The target is a protein of Pseudomonadota bacteria annotated as a GTP cyclohydrolase. Its site is a helical surface with two parts: a stretch from S13 to T28 that mixes small nonpolar side chains with polar ones, and a patch formed by P68, I71 and H72.

Target sequence: MYIVELTYLQPVSAVDVQLEAHRAFLSTQYEREVFIASGPKDPREGGIIVVSGKVSREELDAIIAQDPFHIHGLASYRVITFNPVKFLPQVAGLL

The binder is a nanobody, numbered sequentially along its chain, which starts as: QVKLQESGGGLVQPGGSLRLSCASSVPIGNFFSMGWYRQAPGKQRELVAGISSKGNIAYADSVKGRFTISRDDAKNTVFLQMNSLTTEDTAVYYCNAIAASRGGVTVYWGQGTQVTVSS

A model of the two together, with the target as the first chain:
Amino acid sequence: MYIVELTYLQPVSAVDVQLEAHRAFLSTQYEREVFIASGPKDPREGGIIVVSGKVSREELDAIIAQDPFHIHGLASYRVITFNPVKFLPQVAGLL
Amino acid sequence: QVKLQESGGGLVQPGGSLRLSCASSVPIGNFFSMGWYRQAPGKQRELVAGISSKGNIAYADSVKGRFTISRDDAKNTVFLQMNSLTTEDTAVYYCNAIAASRGGVTVYWGQGTQVTVSS
């Protein structure tokens, strides 16, 4: 699995201009069950995306490149790869 | 096929004003956002102003209080009113729009319009 941490590089006002486009990008990846959960950090200095292990790191990097926040230079992206050794049975098919 | 056409660029003296227009071949209500970017010689393209379909507006710090972005959905057009121009505003200005696509989003760029601020 992956954790993708976004850190905003521009003011929140610039981020908000692209927010609906970003949400449309997220919806495409939720429909594929590639993205599992996402949301803003608190405080709102970035966001987190929880990603299924069913995609390779190379495929994930290609997906990230399609994010409007990436395209417009609004965020930097840190990818953490981990092995989920414990999880609730309800999410087992998403890992 | 979406096309964006910029107009209104030209030569202007410092302290002058210009109004840029970006006409869309499709209703601009179909876009998540539109905006203006600029690129000066030897520099990277930078955000000038953006407007979302929900009315969120952002400006680069260098243009706040001098430039105003607006939209006219009936004319399928986005505008950039540029006041109090300086030589630092000399650049090619590009219109941008983002729409939904099957793979997520598609980004559209106009061809650009030259703005030259010179004595």

All structures and outcomes here come from a structural model: they are plausible predictions, not measurements. Each variant is built on and compared with the incumbent, the best design so far. Edited residues are always the binder's.

What do F32Y and G104A do, given that F32 in CDR1 lies against target E20, A21 and A24, and G104 in CDR3 grazes T28?

Prediction: Computed binding drops sharply, and no reliable pose emerges. The edits add only a hydroxyl and a methyl, and the old contacts do not explain the loss.

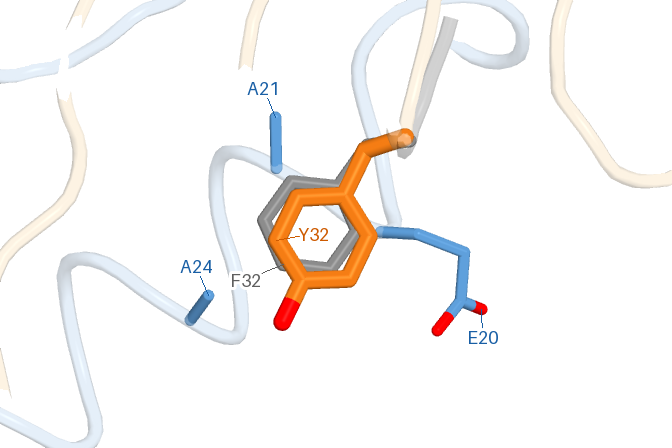
F32Y beside target E20, A21 and A24, with the old side chain gray, the new one orange and target residues blue. These views use one predicted model apiece and draw its polar contacts as dashes; the description keeps to bonds found in a majority of the models.

What if F32Y comes with V105G, in CDR3, where valine rests on target A21 and P68?

Prediction: The modelled interaction gets much weaker, with no settled pose. Glycine probably strips away useful nonpolar contact, though its effect is not isolated.

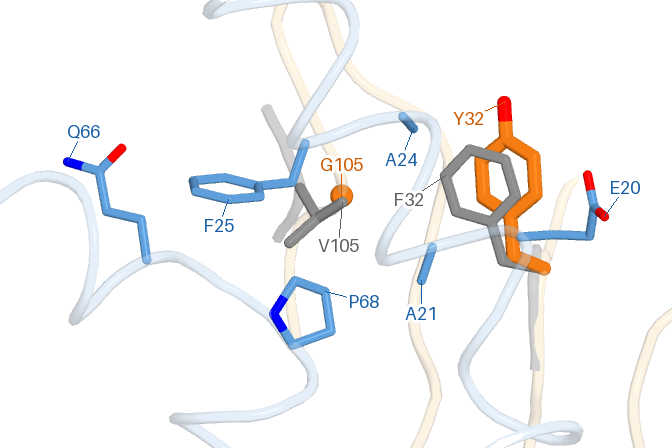
F32Y and V105G overlaid on the earlier pose, near target A21, A24 and P68.

How does F32W, at that same ring position, fare with I51R, at a CDR2 residue that only brushes target V17?

Prediction: This is expected to be a far weaker binder, and its placement is uncertain. Tryptophan may be too bulky, or arginine may disturb the loop's base.

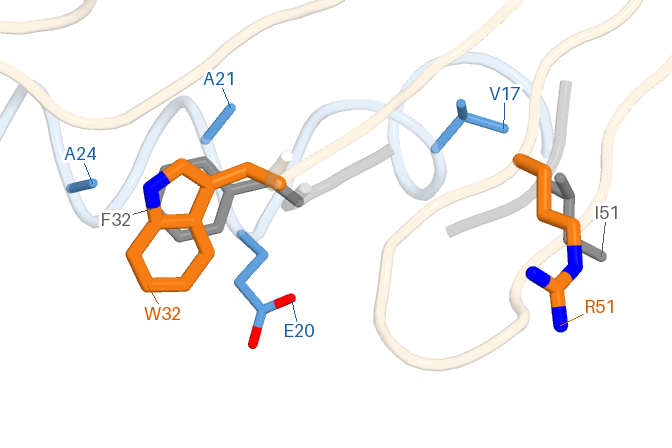
F32W and I51R near target V17, E20, A21 and A24.

What happens when F32Y and V105G are joined by I98N, replacing a CDR3 isoleucine that contacts target A21 and H72?

Prediction: Computed binding falls steeply and the pose is unresolved. The first two edits already fared badly together, so this says little about asparagine.

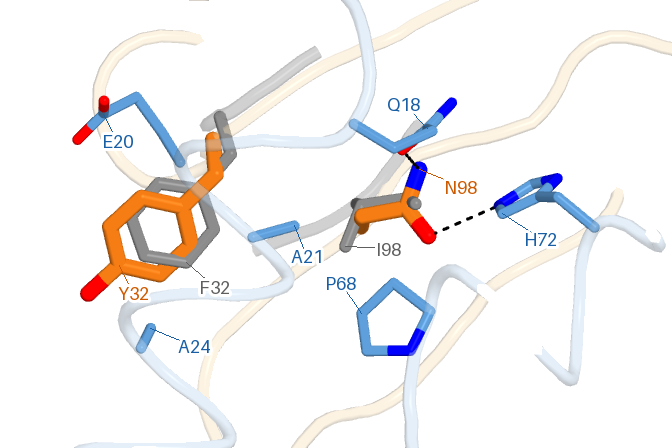
I98N and F32Y near target Q18, A21 and H72.

What about S33G and N96L, where S33 in CDR1 hydrogen-bonds to target Q18 and N96 in CDR3 skims H72?

Prediction: The modelled interaction weakens greatly, leaving no dependable pose. Glycine has no hydroxyl to offer Q18, which may be part of the cost.

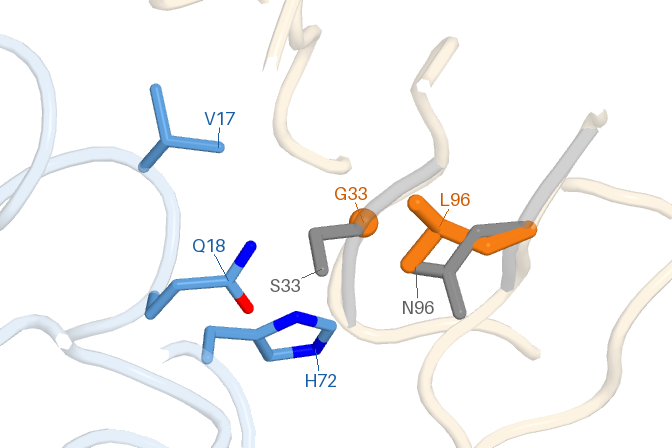
S33G and N96L overlaid on the earlier pose, near target V17, Q18 and H72.

What follows from F32N and A58I, with F32 covering target E20, A21 and A24, and A58 in CDR2 meeting S13 and A14?

Prediction: A much weaker binder is expected, with no clear docking. Asparagine gives up the ring's broad surface, and isoleucine could crowd a close approach.

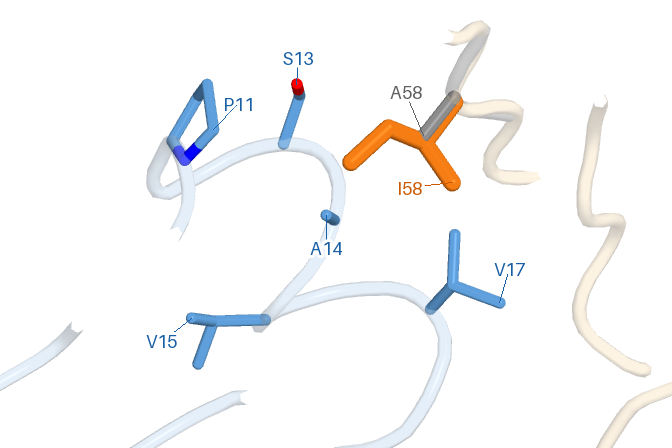
A58I overlaid on the earlier pose, near target S13, A14 and V17.

What does F32Y do alongside V107D, at a CDR3 valine that leans on target I71?

Prediction: Computed binding goes up, and this becomes the incumbent. Y32 keeps the old ring's contacts, while D107 trades I71 for a hydrogen bond to target H72. Binder V105 also reaches A24, although binder K54 loses its salt bridge to E20. A carboxylate is a good partner for histidine, so that bond may drive the gain, but neither edit is tested alone.

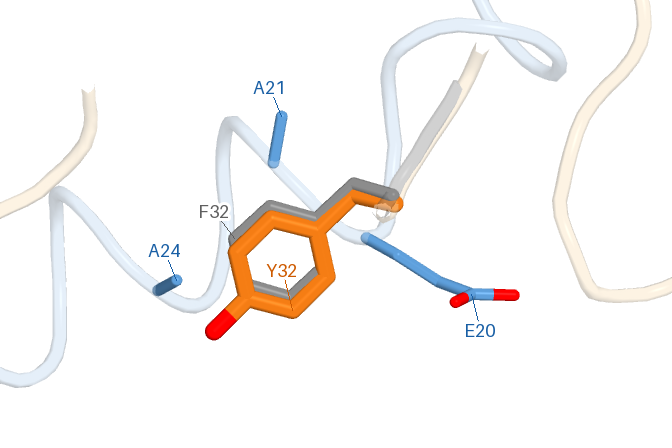
F32Y beside target E20, A21 and A24.

What comes of G104A with V105G, when G104 grazes target T28 and V105 now spans A21, A24 and P68?

Prediction: The modelled interaction gets far weaker, and no pose is trustworthy. Every variant with V105G has fared this way, suggesting that the valine matters.

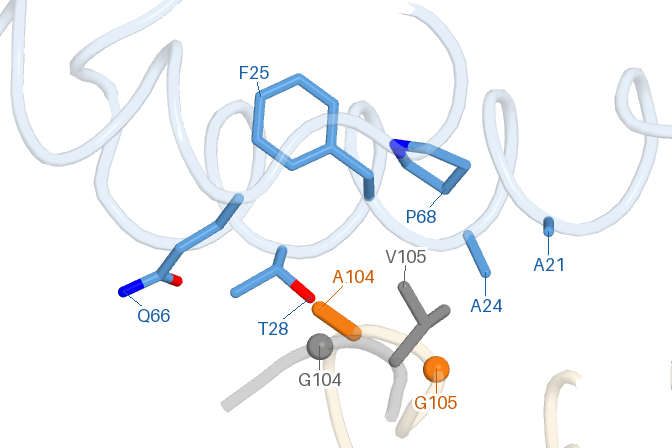
V105G and G104A near target A21, A24, T28 and P68.

And if G104A is paired with A100V, at a CDR3 position lacking any consistent target contact?

Prediction: Computed binding goes down heavily, with no stable placement. The contacts offer no explanation; a change in loop shape is one possibility.

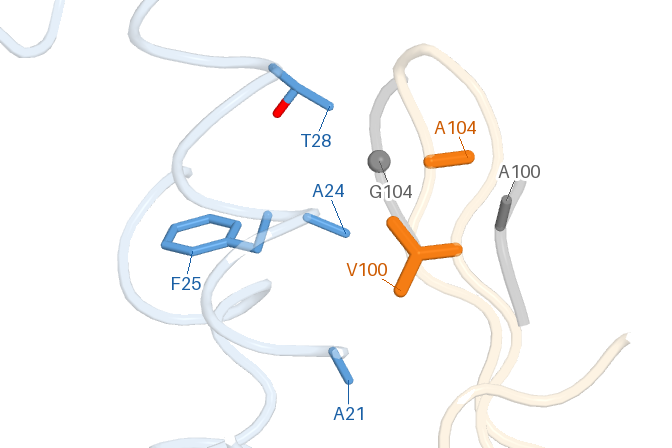
A100V and G104A near target A24, F25 and T28.

What results from I98N, G104A and D107S, where I98 touches target A21 and H72, G104 grazes T28, and D107 bonds to H72?

Prediction: This is expected to be a stronger binder, and all three edits carry forward. N98 hydrogen-bonds to target Q18 and H72 while still lying against H72. S107 returns to I71, and A104 still only grazes T28. Elsewhere in the binder, G103's backbone bonds to T28 and V105 reaches F25. The amide plausibly suits its polar neighbors and makes up for D107's lost bond. Evidently I98N and G104A can be accommodated in the right company.

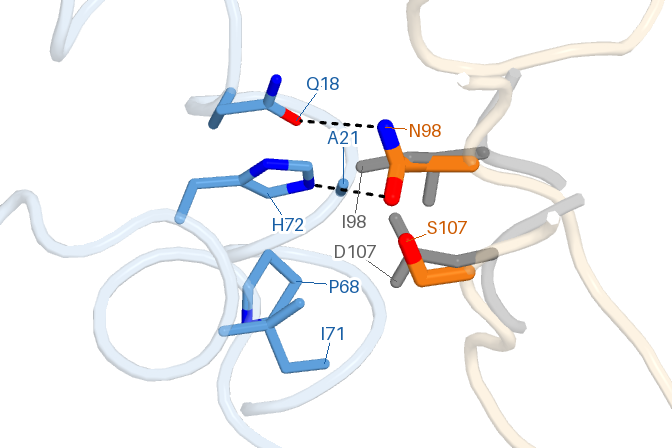
I98N and D107S near target Q18, I71 and H72.

What do Y32V and I57V bring, with Y32 lying on target E20, A21 and A24, and I57 in CDR2 just reaching V17?

Prediction: The modelled interaction becomes much weaker and the pose is lost. Valine is probably too short to cover the ring's patch.

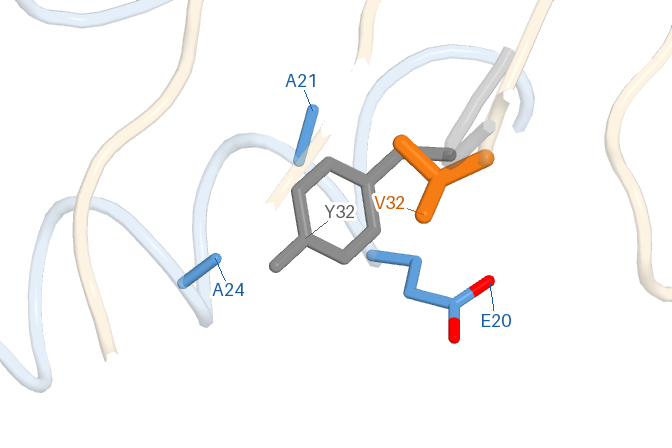
Y32V beside target E20, A21 and A24.

What if Y32V comes instead with V105A, where valine contacts target A21, A24, F25 and P68?

Prediction: Down goes computed binding, by a wide margin and without a credible pose. Both edits shrink side chains over A21 and A24, probably leaving that surface poorly covered.

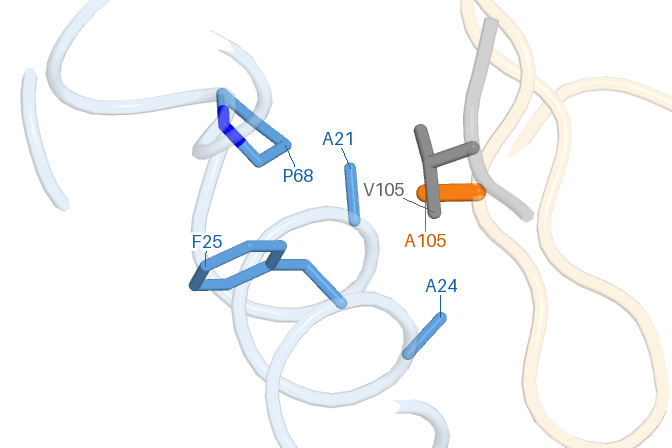
V105A near target A21, A24, F25 and P68.

How do S33I and S53T fare, given that S33 touches target V17 and bonds to Q18, while S53 in CDR2 brushes E20?

Prediction: Expect a far weaker binder with no definite pose. Isoleucine cannot make the side-chain bond to Q18, which seems a likelier cause than the mild threonine edit.

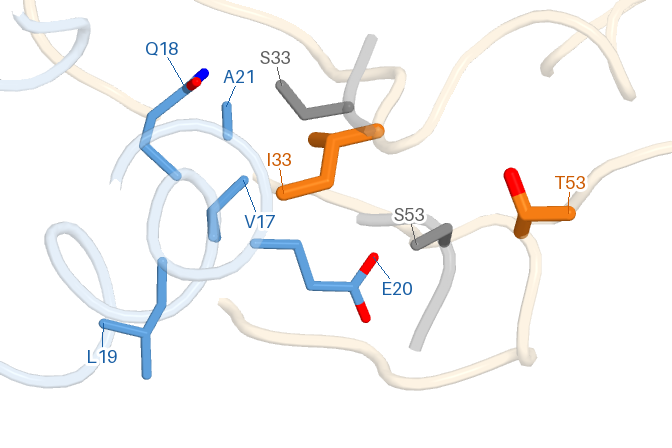
S33I and S53T near target V17, Q18 and E20.

What about S52Y, S53F and N98D, where S52 in CDR2 sits against target V17, S53 brushes E20, and N98 bonds to Q18 and H72?

Prediction: Computed binding plunges, and docking is indeterminate. Two rings may not fit where serines sat, and aspartate loses the amide's hydrogen-bond donor; the effects cannot be separated.

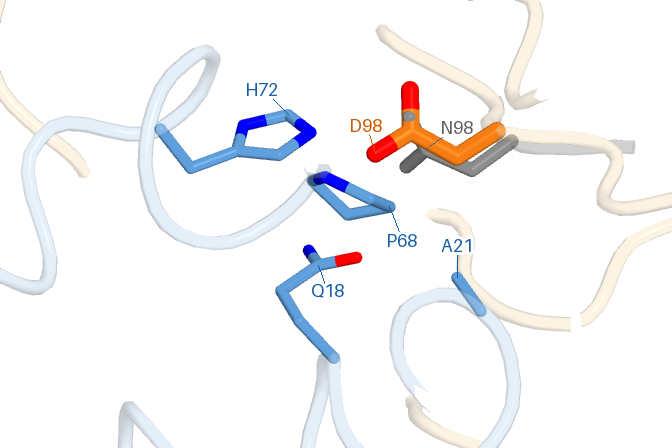
N98D overlaid on the earlier pose, near target Q18 and H72.

What do S33P and I51P do, replacing the partner of target Q18 and a residue at the fringe of V17?

Prediction: The modelled interaction is greatly weakened, with no convincing pose. Prolines remove backbone hydrogen-bond donors and may distort the strands supporting both loops.

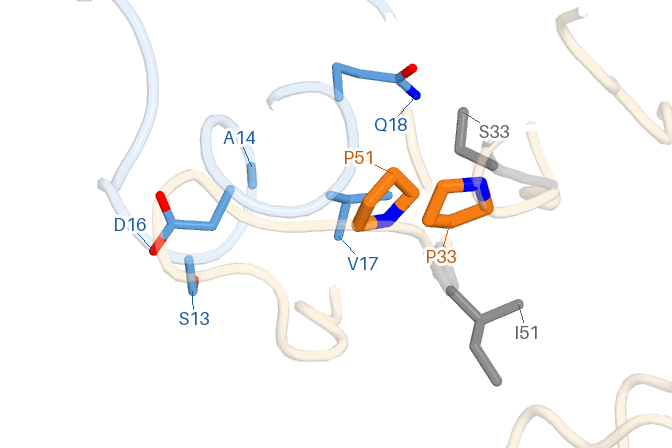
S33P and I51P overlaid on the earlier pose, near target V17 and Q18.

What happens with S33Y and V105F, at the serine bonded to target Q18 and the valine among A21, A24, F25 and P68?

Prediction: A far weaker binder is expected, its position unresolved. Either ring could overfill a space suited to a smaller side chain.

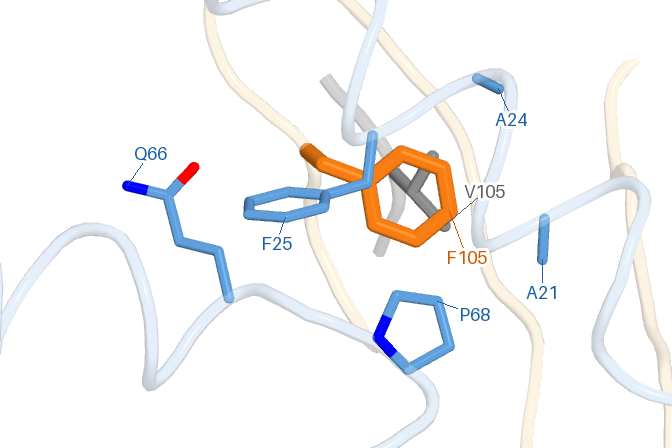
V105F near target A21, A24, F25 and P68.

What comes of N56K and S107E, where N56 in CDR2 contacts target D16 and S107 contacts I71?

Prediction: The modelled interaction gets stronger, making this the incumbent. K56 lies against target D16 and V17, while E107 touches I71 and H72 and hydrogen-bonds to H72. Binder N98 and W109 lose their contacts with H72. Glutamate seems long enough to combine packing with bonding, and lysine may complement acidic D16, though no salt bridge appears. Either edit could account for the gain.

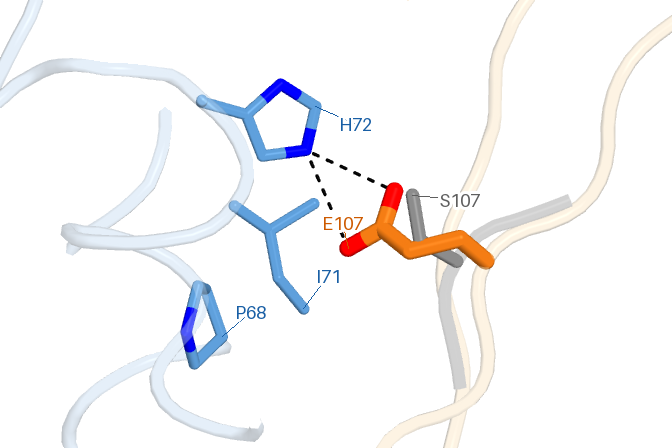
S107E near target P68, I71 and H72.

What follows from G50D and S52G in CDR2, where G50 skims target V17 and S52 rests on it?

Prediction: Computed binding goes down sharply, with no reliable pose. A charge beside nonpolar V17 is probably costly, and glycine removes the serine's side-chain contact.

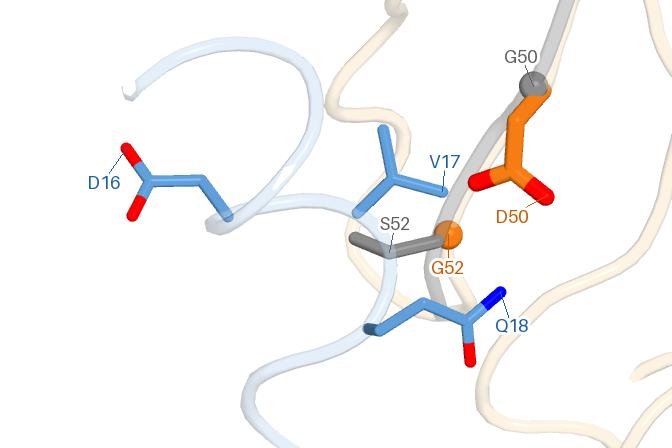
G50D and S52G overlaid on the earlier pose, near target D16, V17 and Q18.

The best design overall carries F32Y, N56K, I98N, G104A and V107E. It is expected to be a much stronger binder than the start, and its interface is modelled with confidence.

Final sequence: QVKLQESGGGLVQPGGSLRLSCASSVPIGNFYSMGWYRQAPGKQRELVAGISSKGKIAYADSVKGRFTISRDDAKNTVFLQMNSLTTEDTAVYYCNANAASRGAVTEYWGQGTQVTVSS

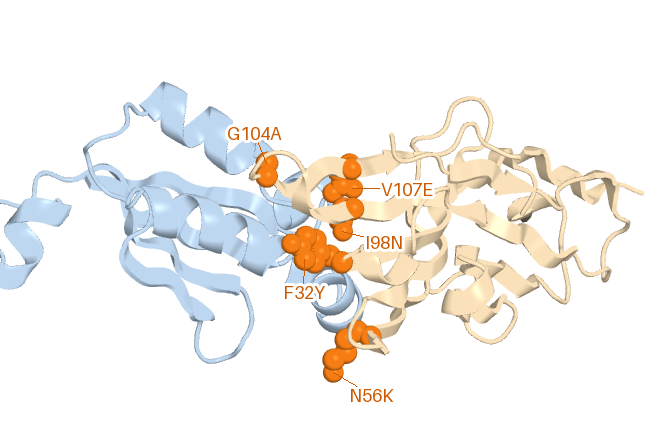
The final complex, with the target pale blue, the binder pale orange and side chains that differ from the start as orange spheres.

The predictions favor a binder that covers the target's nonpolar patch closely: a tyrosine or phenylalanine ring at 32 over E20, A21 and A24, and valine at 105 against A21, A24, F25 and P68. Around it they favor polar partners: S33 and N98 for target Q18, framework Y37 and E107 for H72, and G103's backbone for T28. In CDR2, small S52 and A58 sit against target V17 and S13/A14, with K54 and K56 beside acidic E20 and D16.

They disfavor replacing S33, shrinking or enlarging V105, putting tryptophan or a non-aromatic residue at 32, and adding bulk, proline or charge at positions 50 to 53. Because edits always come in groups, these are patterns rather than isolated effects, and the same edit can appear in both stronger and weaker predicted binders.